The binder covers a largely helical surface of a phage capsid protein from Lactobacillaceae. Aliphatic and aromatic side chains lie among polar and charged ones on these helices, and the adjoining loops add two tryptophans and a phenylalanine.

Target sequence: MSEEPKNPETNPEGGKPSDEPVTFTDEQQAKIDELIGQQHAKWSKKLDQQQAEFKKQLADTQKQAEERAKMTAEQKAEADRKQREADMAKHDQELATQIQEYKTKSMLLDKGISPDMLPLVMGADEDSTSDNLELLQKYVDSQVQAATEKLLTGKQAVTTGNNNASPLEAGTDNPWSKDGWNLTKQTEIYNTDKEQAQQLIASAQPISQSFYVGK

Starting minibinder, 91 residues: SEEEEEEAEELDEIISAGLVYFIYDVMYGKISREEIIERNEKILELFKKRYGDDEEVKELEKMFEEAKKSPDNADLIRLVMPFLRFFLKNQ

Folding the sequences together gives this model.
Amino acid sequence: MSEEPKNPETNPEGGKPSDEPVTFTDEQQAKIDELIGQQHAKWSKKLDQQQAEFKKQLADTQKQAEERAKMTAEQKAEADRKQREADMAKHDQELATQIQEYKTKSMLLDKGISPDMLPLVMGADEDSTSDNLELLQKYVDSQVQAATEKLLTGKQAVTTGNNNASPLEAGTDNPWSKDGWNLTKQTEIYNTDKEQAQQLIASAQPISQSFYVGK
Amino acid sequence: SEEEEEEAEELDEIISAGLVYFIYDVMYGKISREEIIERNEKILELFKKRYGDDEEVKELEKMFEEAKKSPDNADLIRLVMPFLRFFLKNQ
């Protein structure tokens, strides 16, 4: 437990030599002052002016560098802020799209409709999606009615294939064929047995080409 | 004229059938990208023949050209709904 070193605080600051050194050179200074004093005063004034100009140039240069650095930093901060705003807007849009896709898929599933219909019916929001689906259902239903009326060569208008879960096994009408086209049956078969629906679609290959008949 | 009405009715039947079968093929996933493009091109050709230099048909064609730039078939399939809306609006 030794304390730190104790003194040198006793050194006096007062070594004031101003009393001695100056008086001993009085003859030399007087000669110097008389012979070159005025010349040194002129040189000293020029040197002071040059030093002042140099300091001003340094200060001006430093000020300009600081101003340029501030502008660059401000431009970077503004660019970074705009980039963050753009990134947030993009993320919000992506999230809104994912939510809308989920809602649309849920709606299709509840109605027993293939999720492959998503790109056809999905709009910007839930209301426009419902409008699209309603429009599509009305259009297809009207086409089913028109096709059914054309099929009634010798039959009454029939709205349903009713109780047949396996019309393929009966060897009867294919609801995807041009002459047997029936969206109600198509939807029912697809929801009940997708593999059977795909087989019926494949055997009705000519339907997918009827679009070109008017050529 | 009577001849113009008959031609318009024939075009409308062809367009309607084309739209129905396009919807049908999308519904059951049996359509390639090449077929999707051909269906869109044919429908637009029929629209031009049926409706002439209609401004909405020109807009639909612009939408199709933009959708072809996307590698995602969904962008081409989405055009079926605007096509259907335009067709039904003009019935």

All structures and changes in binding described here are computed predictions, not experimental observations. Each mutant is built on, and compared with, the best design so far, called the baseline. Swaps always refer to binder residues.

## Mutant 1: Y28S/R85N

Problem. What happens when a tyrosine in helix 1 and an arginine in helix 4 both become smaller polar residues?

Solution. Y28S/R85N is predicted to be deleterious, so the starting design remains the baseline. Neither design can be placed reliably on the target, leaving no contacts to explain the loss or assign it to either swap.

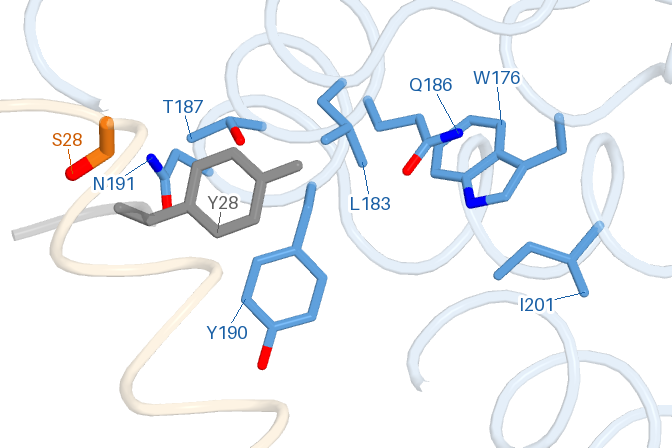
Y28S, with the old side chain in gray, the new one in orange, and target residues including W176, L183 and Y190 in blue. Throughout, dashed lines are the polar contacts of just the one model drawn; the description keeps to bonds found in a majority of the models.

## Mutant 2: V20L

Problem. Does one extra carbon at position 20 of helix 1 matter?

Solution. With V20L the modelled interaction gets much stronger, and this mutant becomes the baseline. The binder, previously without a well-defined position, now settles with its L20 against target V140 and Q143. Leucine reaches farther than valine and suits a helix better, and either property could help seat helix 1.

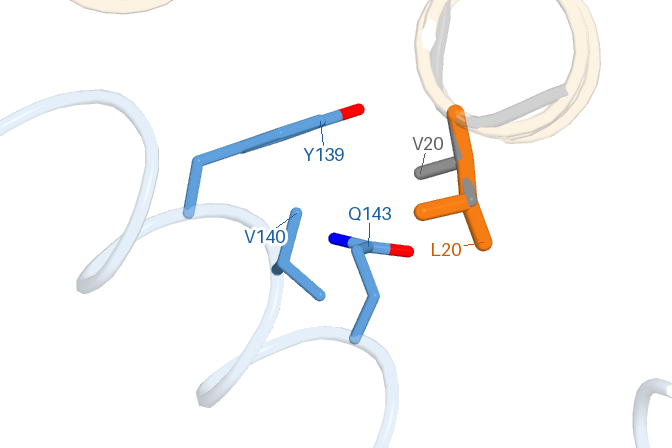
V20L beside target Y139, V140 and Q143.

## Mutant 3: L84V

Problem. How does the reverse exchange, leucine to valine, fare in helix 4?

Solution. L84V is expected to hurt badly and is discarded. Binder L84 rests against target Y139, whereas the valine mutant has no dependable placement. The shorter, β-branched side chain may fail to reach the aromatic ring.

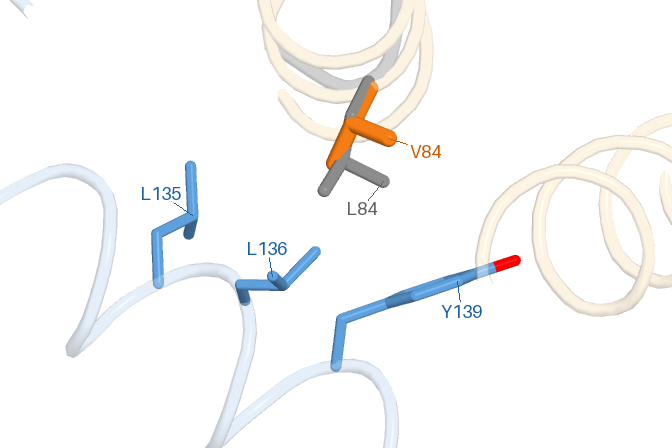
L84V with target L135, L136 and Y139.

## Mutant 4: L84F

Problem. What if the same position carries a larger, aromatic side chain?

Solution. L84F is also predicted to be strongly deleterious, so leucine stays. A defined complex with binder L84 on target Y139 again gives way to an uncertain one. Since both a smaller and a larger hydrophobic residue fail, the site probably depends on leucine's shape.

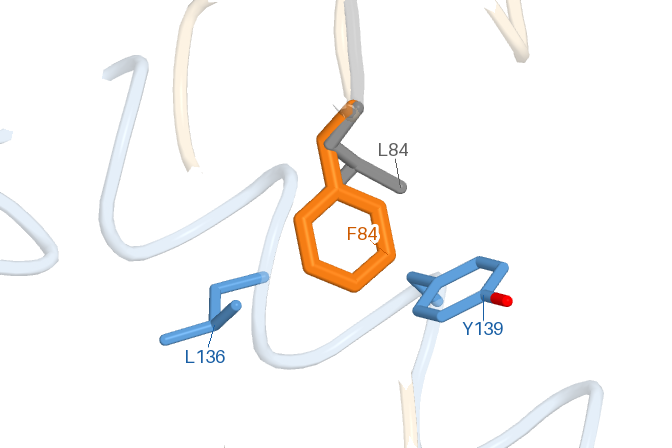
L84F with target L136 and Y139.

## Mutant 5: R39Q/R78Q

Problem. What follows from replacing arginines in helices 2 and 4 with uncharged glutamine?

Solution. R39Q/R78Q makes the modelled interaction much weaker and is dropped. Position 39 no longer puts a positive charge near target K194, which ought to be favorable. Position 78, however, loses its salt bridge to target E101 while still touching target P119. The binder shifts, bringing its M81 onto target L120 and breaking the hydrogen bond from its Y28 to target W176. The lost polar contacts may explain the decline, but neither swap is tested alone.

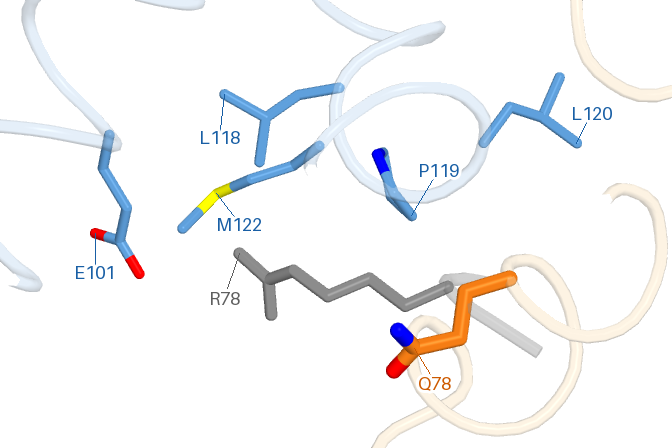
R78Q among target residues including E101, P119 and L120.

## Mutant 6: M27N

Problem. How does a short amide compare with methionine late in helix 1?

Solution. M27N is predicted to be beneficial and joins the baseline. Like methionine, the asparagine lies against target M117 and F211. It also hydrogen-bonds to the backbone of target S114 and F211, while its own backbone bonds to S114. Loops often leave backbone groups available, which probably explains why an amide suits this spot.

The binder moves as well. Its I23 and Y24 reach target F211, and its V26 trades target L120 for M117. Binder R78 leaves target E101 and P119, so that salt bridge appears dispensable in this arrangement.

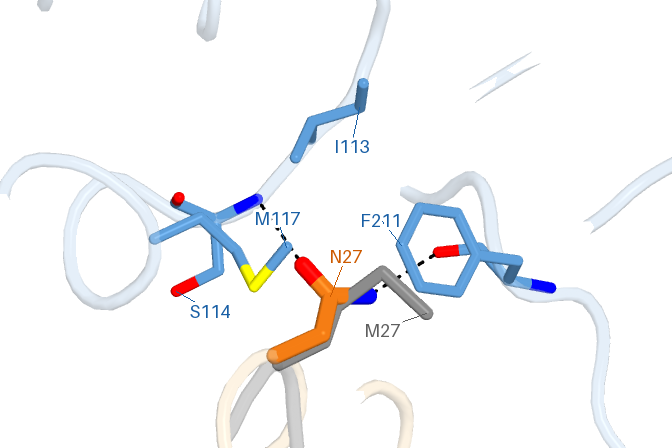
M27N with target I113, S114, M117 and F211.

## Mutant 7: Y24A

Problem. What is the effect of trimming a helix 1 tyrosine to alanine?

Solution. Y24A is predicted to be neutral, and the baseline keeps tyrosine. Binder Y24 contacts target V140 and F211, while alanine makes no lasting contact. The contacts do not explain why losing this packing costs so little.

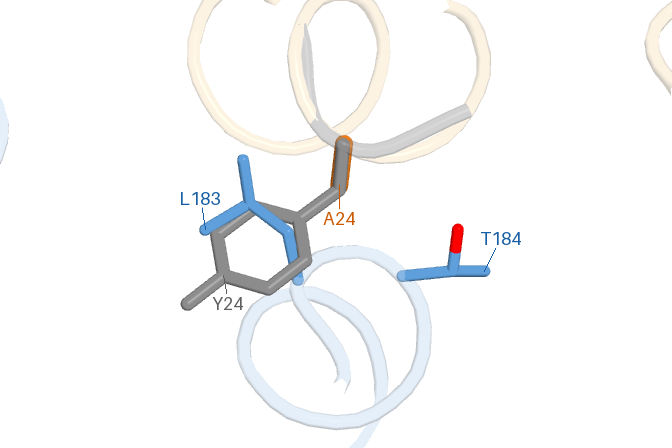
Y24A shown with target L183 and T184.

## Mutant 8: D25W

Problem. Does a bulky tryptophan in place of a helix 1 aspartate help or hurt?

Solution. D25W is expected to hurt and is not kept. Aspartate only grazes target K178, whereas tryptophan lies against target W181 and L183. Binder Y21, V26 and N27 also gain contacts, with target W176, L120 and S210 respectively. Yet binder L20 loses target V140, and binder I23 and Y24 lose target F211. The large ring seems to gain its contacts at the expense of more valuable packing along helix 1.

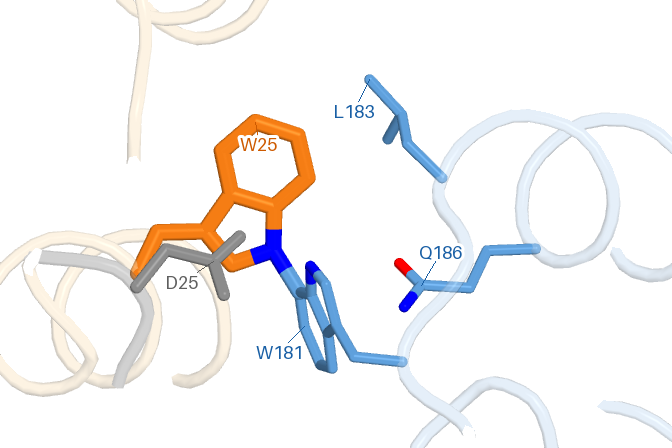
D25W beside target W181, L183 and Q186.

## Mutant 9: K42R/L88S

Problem. What comes of pairing a conservative swap in helix 2 with a small polar residue in helix 4?

Solution. K42R/L88S leaves the modelled interaction about the same, and the baseline stands. Neither lysine nor arginine at position 42 holds a consistent target contact. Binder L88 sits against target L135 and Y139, while serine only brushes L135. Position 88 thus appears more forgiving than position 84, one turn away.

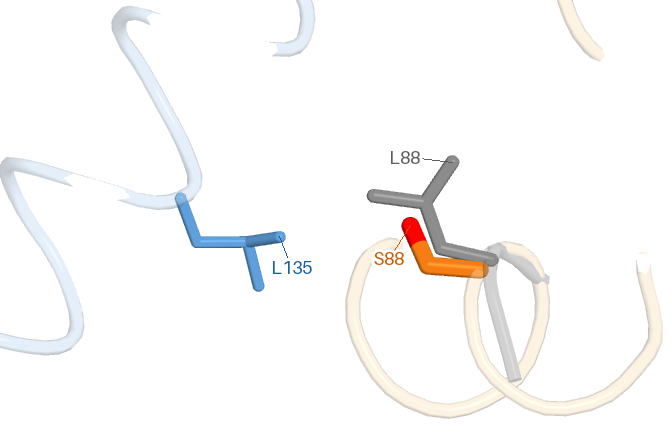
L88S next to target L135.

## Mutant 10: E10K

Problem. What does reversing a charge early in helix 1 do?

Solution. The predicted effect of E10K is neutral, so it is not adopted. Both side chains lean on target Y190. Lysine adds a hydrogen bond to target N191, binder Y21 gains target W176, and binder Y24 bonds to the backbone of target Q209, all without evident benefit.

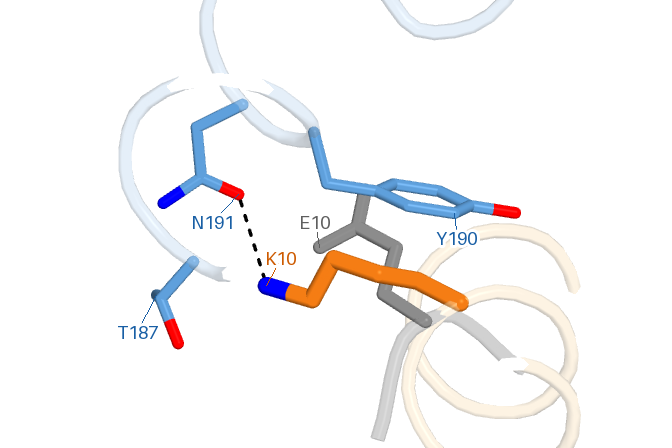
E10K with target T187, Y190 and N191.

## Mutant 11: E10D

Problem. What if position 10 stays acidic but gets shorter?

Solution. E10D is expected to make little difference, and the baseline is unchanged. Aspartate preserves the contact with target Y190 and adds a salt bridge to target K194. Surface ion pairs often barely repay the cost of shedding water, which may be the case here.

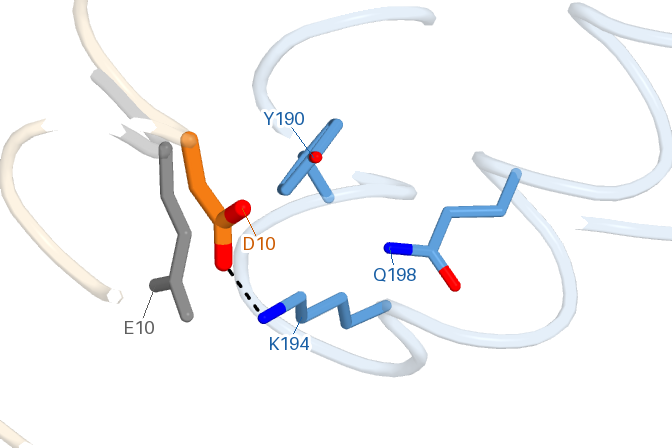
E10D with target Y190, K194 and Q198.

## Mutant 12: E10Q/K30P

Problem. How does the binder respond to an uncharged position 10 and a proline in the loop after helix 1?

Solution. E10Q/K30P is predicted to be neutral and is set aside. Glutamine touches target Y190 as glutamate does, and proline gives up the lysine's marginal contact with target Q209. Binder Y21 and Y24 pick up target W176 and V144 respectively, with no clear net gain.

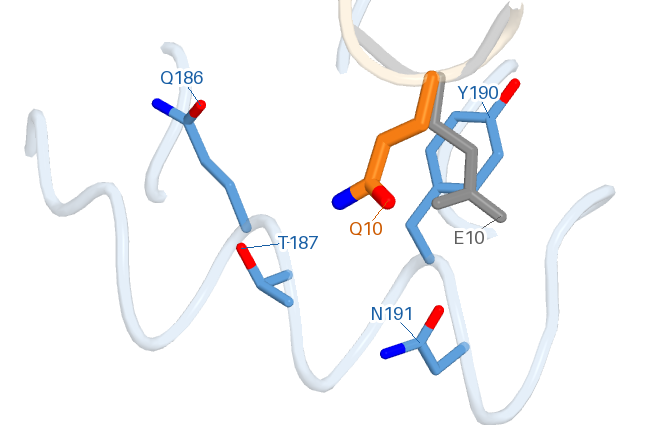
E10Q near target Q186, T187, Y190 and N191.

## Mutant 13: R39K

Problem. Does it matter which basic residue occupies position 39 in helix 2?

Solution. The modelled interaction hardly changes with R39K, so arginine remains. Neither residue engages the target consistently in this arrangement, and the charge is preserved, which fits the result.

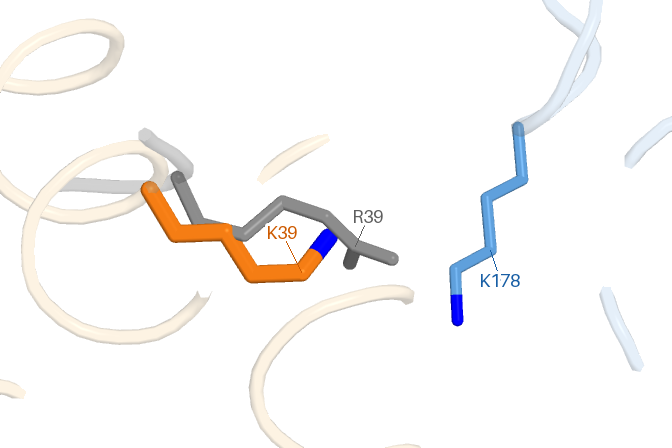
R39K and target K178.

## Mutant 14: E10R/D25E

Problem. What happens when helix 1 receives arginine at position 10 and a longer acid at position 25?

Solution. E10R/D25E is expected to help, and both swaps enter the baseline. Arginine retains the contact with target Y190 and adds packing and a hydrogen bond with target T187. Position 25 still only skims target K178. Elsewhere, binder E13 meets target Q198, the backbone of binder A17 bonds to target Q205, and binder Y24 reaches target V144.

Arginine's ability to span T187 and Y190 may distinguish it from lysine, aspartate and glutamine here. Neither swap is tested alone, however, so the credit belongs to the pair.

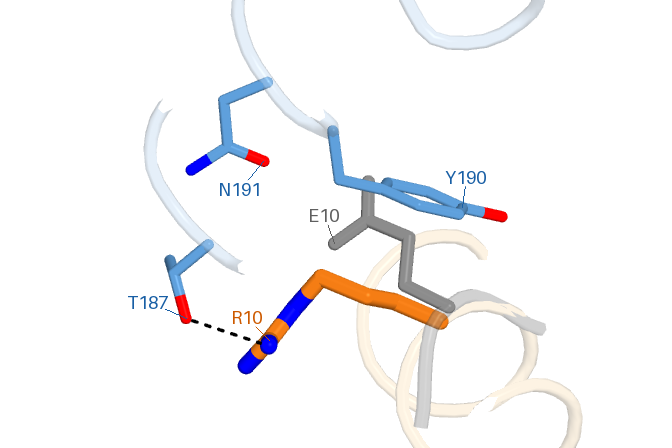
E10R with target T187, Y190 and N191.

## Mutant 15: Y28S/L88V

Problem. What is the result of shrinking one side chain each in helices 1 and 4?

Solution. Y28S/L88V is predicted to be neutral and is not carried forward. Binder Y28 touches target Q209 and bonds to the backbone of target S210, whereas serine makes only glancing contact with target D116. Valine at 88 keeps target L135 but loses Y139. Binder L84 gains a contact with target L135, which may partly compensate.

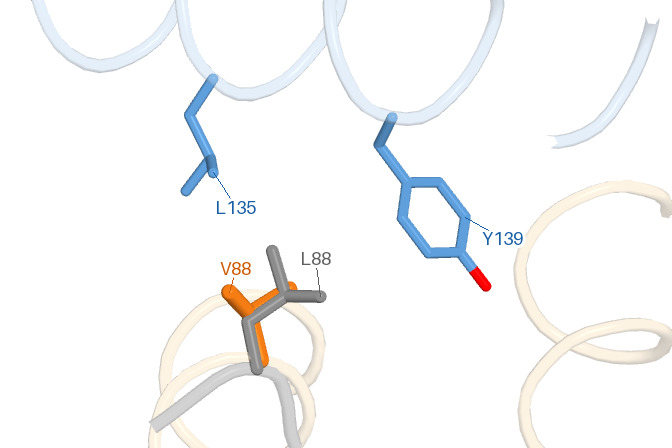
L88V beside target L135 and Y139.

## What this target wants

The best design is mutant 14, which carries E10R/V20L/D25E/M27N and is predicted to bind far better than the start.

Final sequence: SEEEEEEAERLDEIISAGLLYFIYEVNYGKISREEIIERNEKILELFKKRYGDDEEVKELEKMFEEAKKSPDNADLIRLVMPFLRFFLKNQ

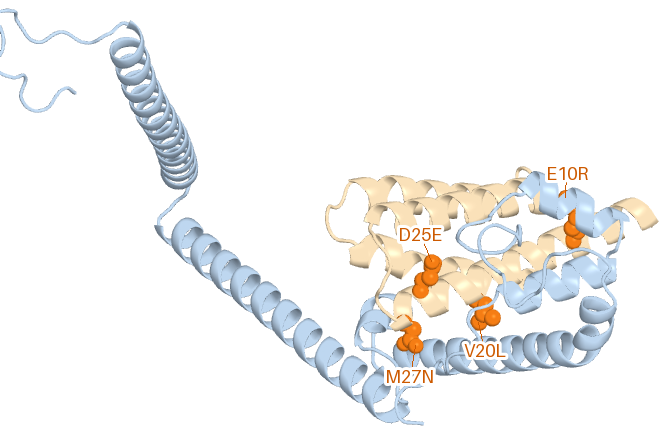
The final complex, with the target in pale blue, the binder in pale orange, and side chains that differ from the start as orange spheres.

The predictions favor a binder that lays helices 1 and 4 across the target's hydrophobic surface. The clearest preferences are for leucine at binder position 20, against target V140 and Q143, and at position 84, against target Y139. Binder I23 joins this core by contacting target L136, Y139 and F211, and binder I77, V80 and M81 cover target L120, though these four positions are untested.

Around that core, the predictions favor well-placed polar groups. Asparagine at binder position 27 bonds to the target backbone at S114 and F211 while preserving packing. Arginine at binder position 10, over target T187 and Y190, is favored together with glutamate at 25. Binder positions 24 and 88 appear to tolerate smaller residues.

The predictions argue against valine at binder position 20, valine or phenylalanine at 84, and tryptophan at 25. They also disfavor Y28S/R85N and R39Q/R78Q, at least in the earlier designs where these are tried. Extra contacts alone often bring no modelled gain, and they are best sought where they leave the packing on target Y139, V140 and F211 intact.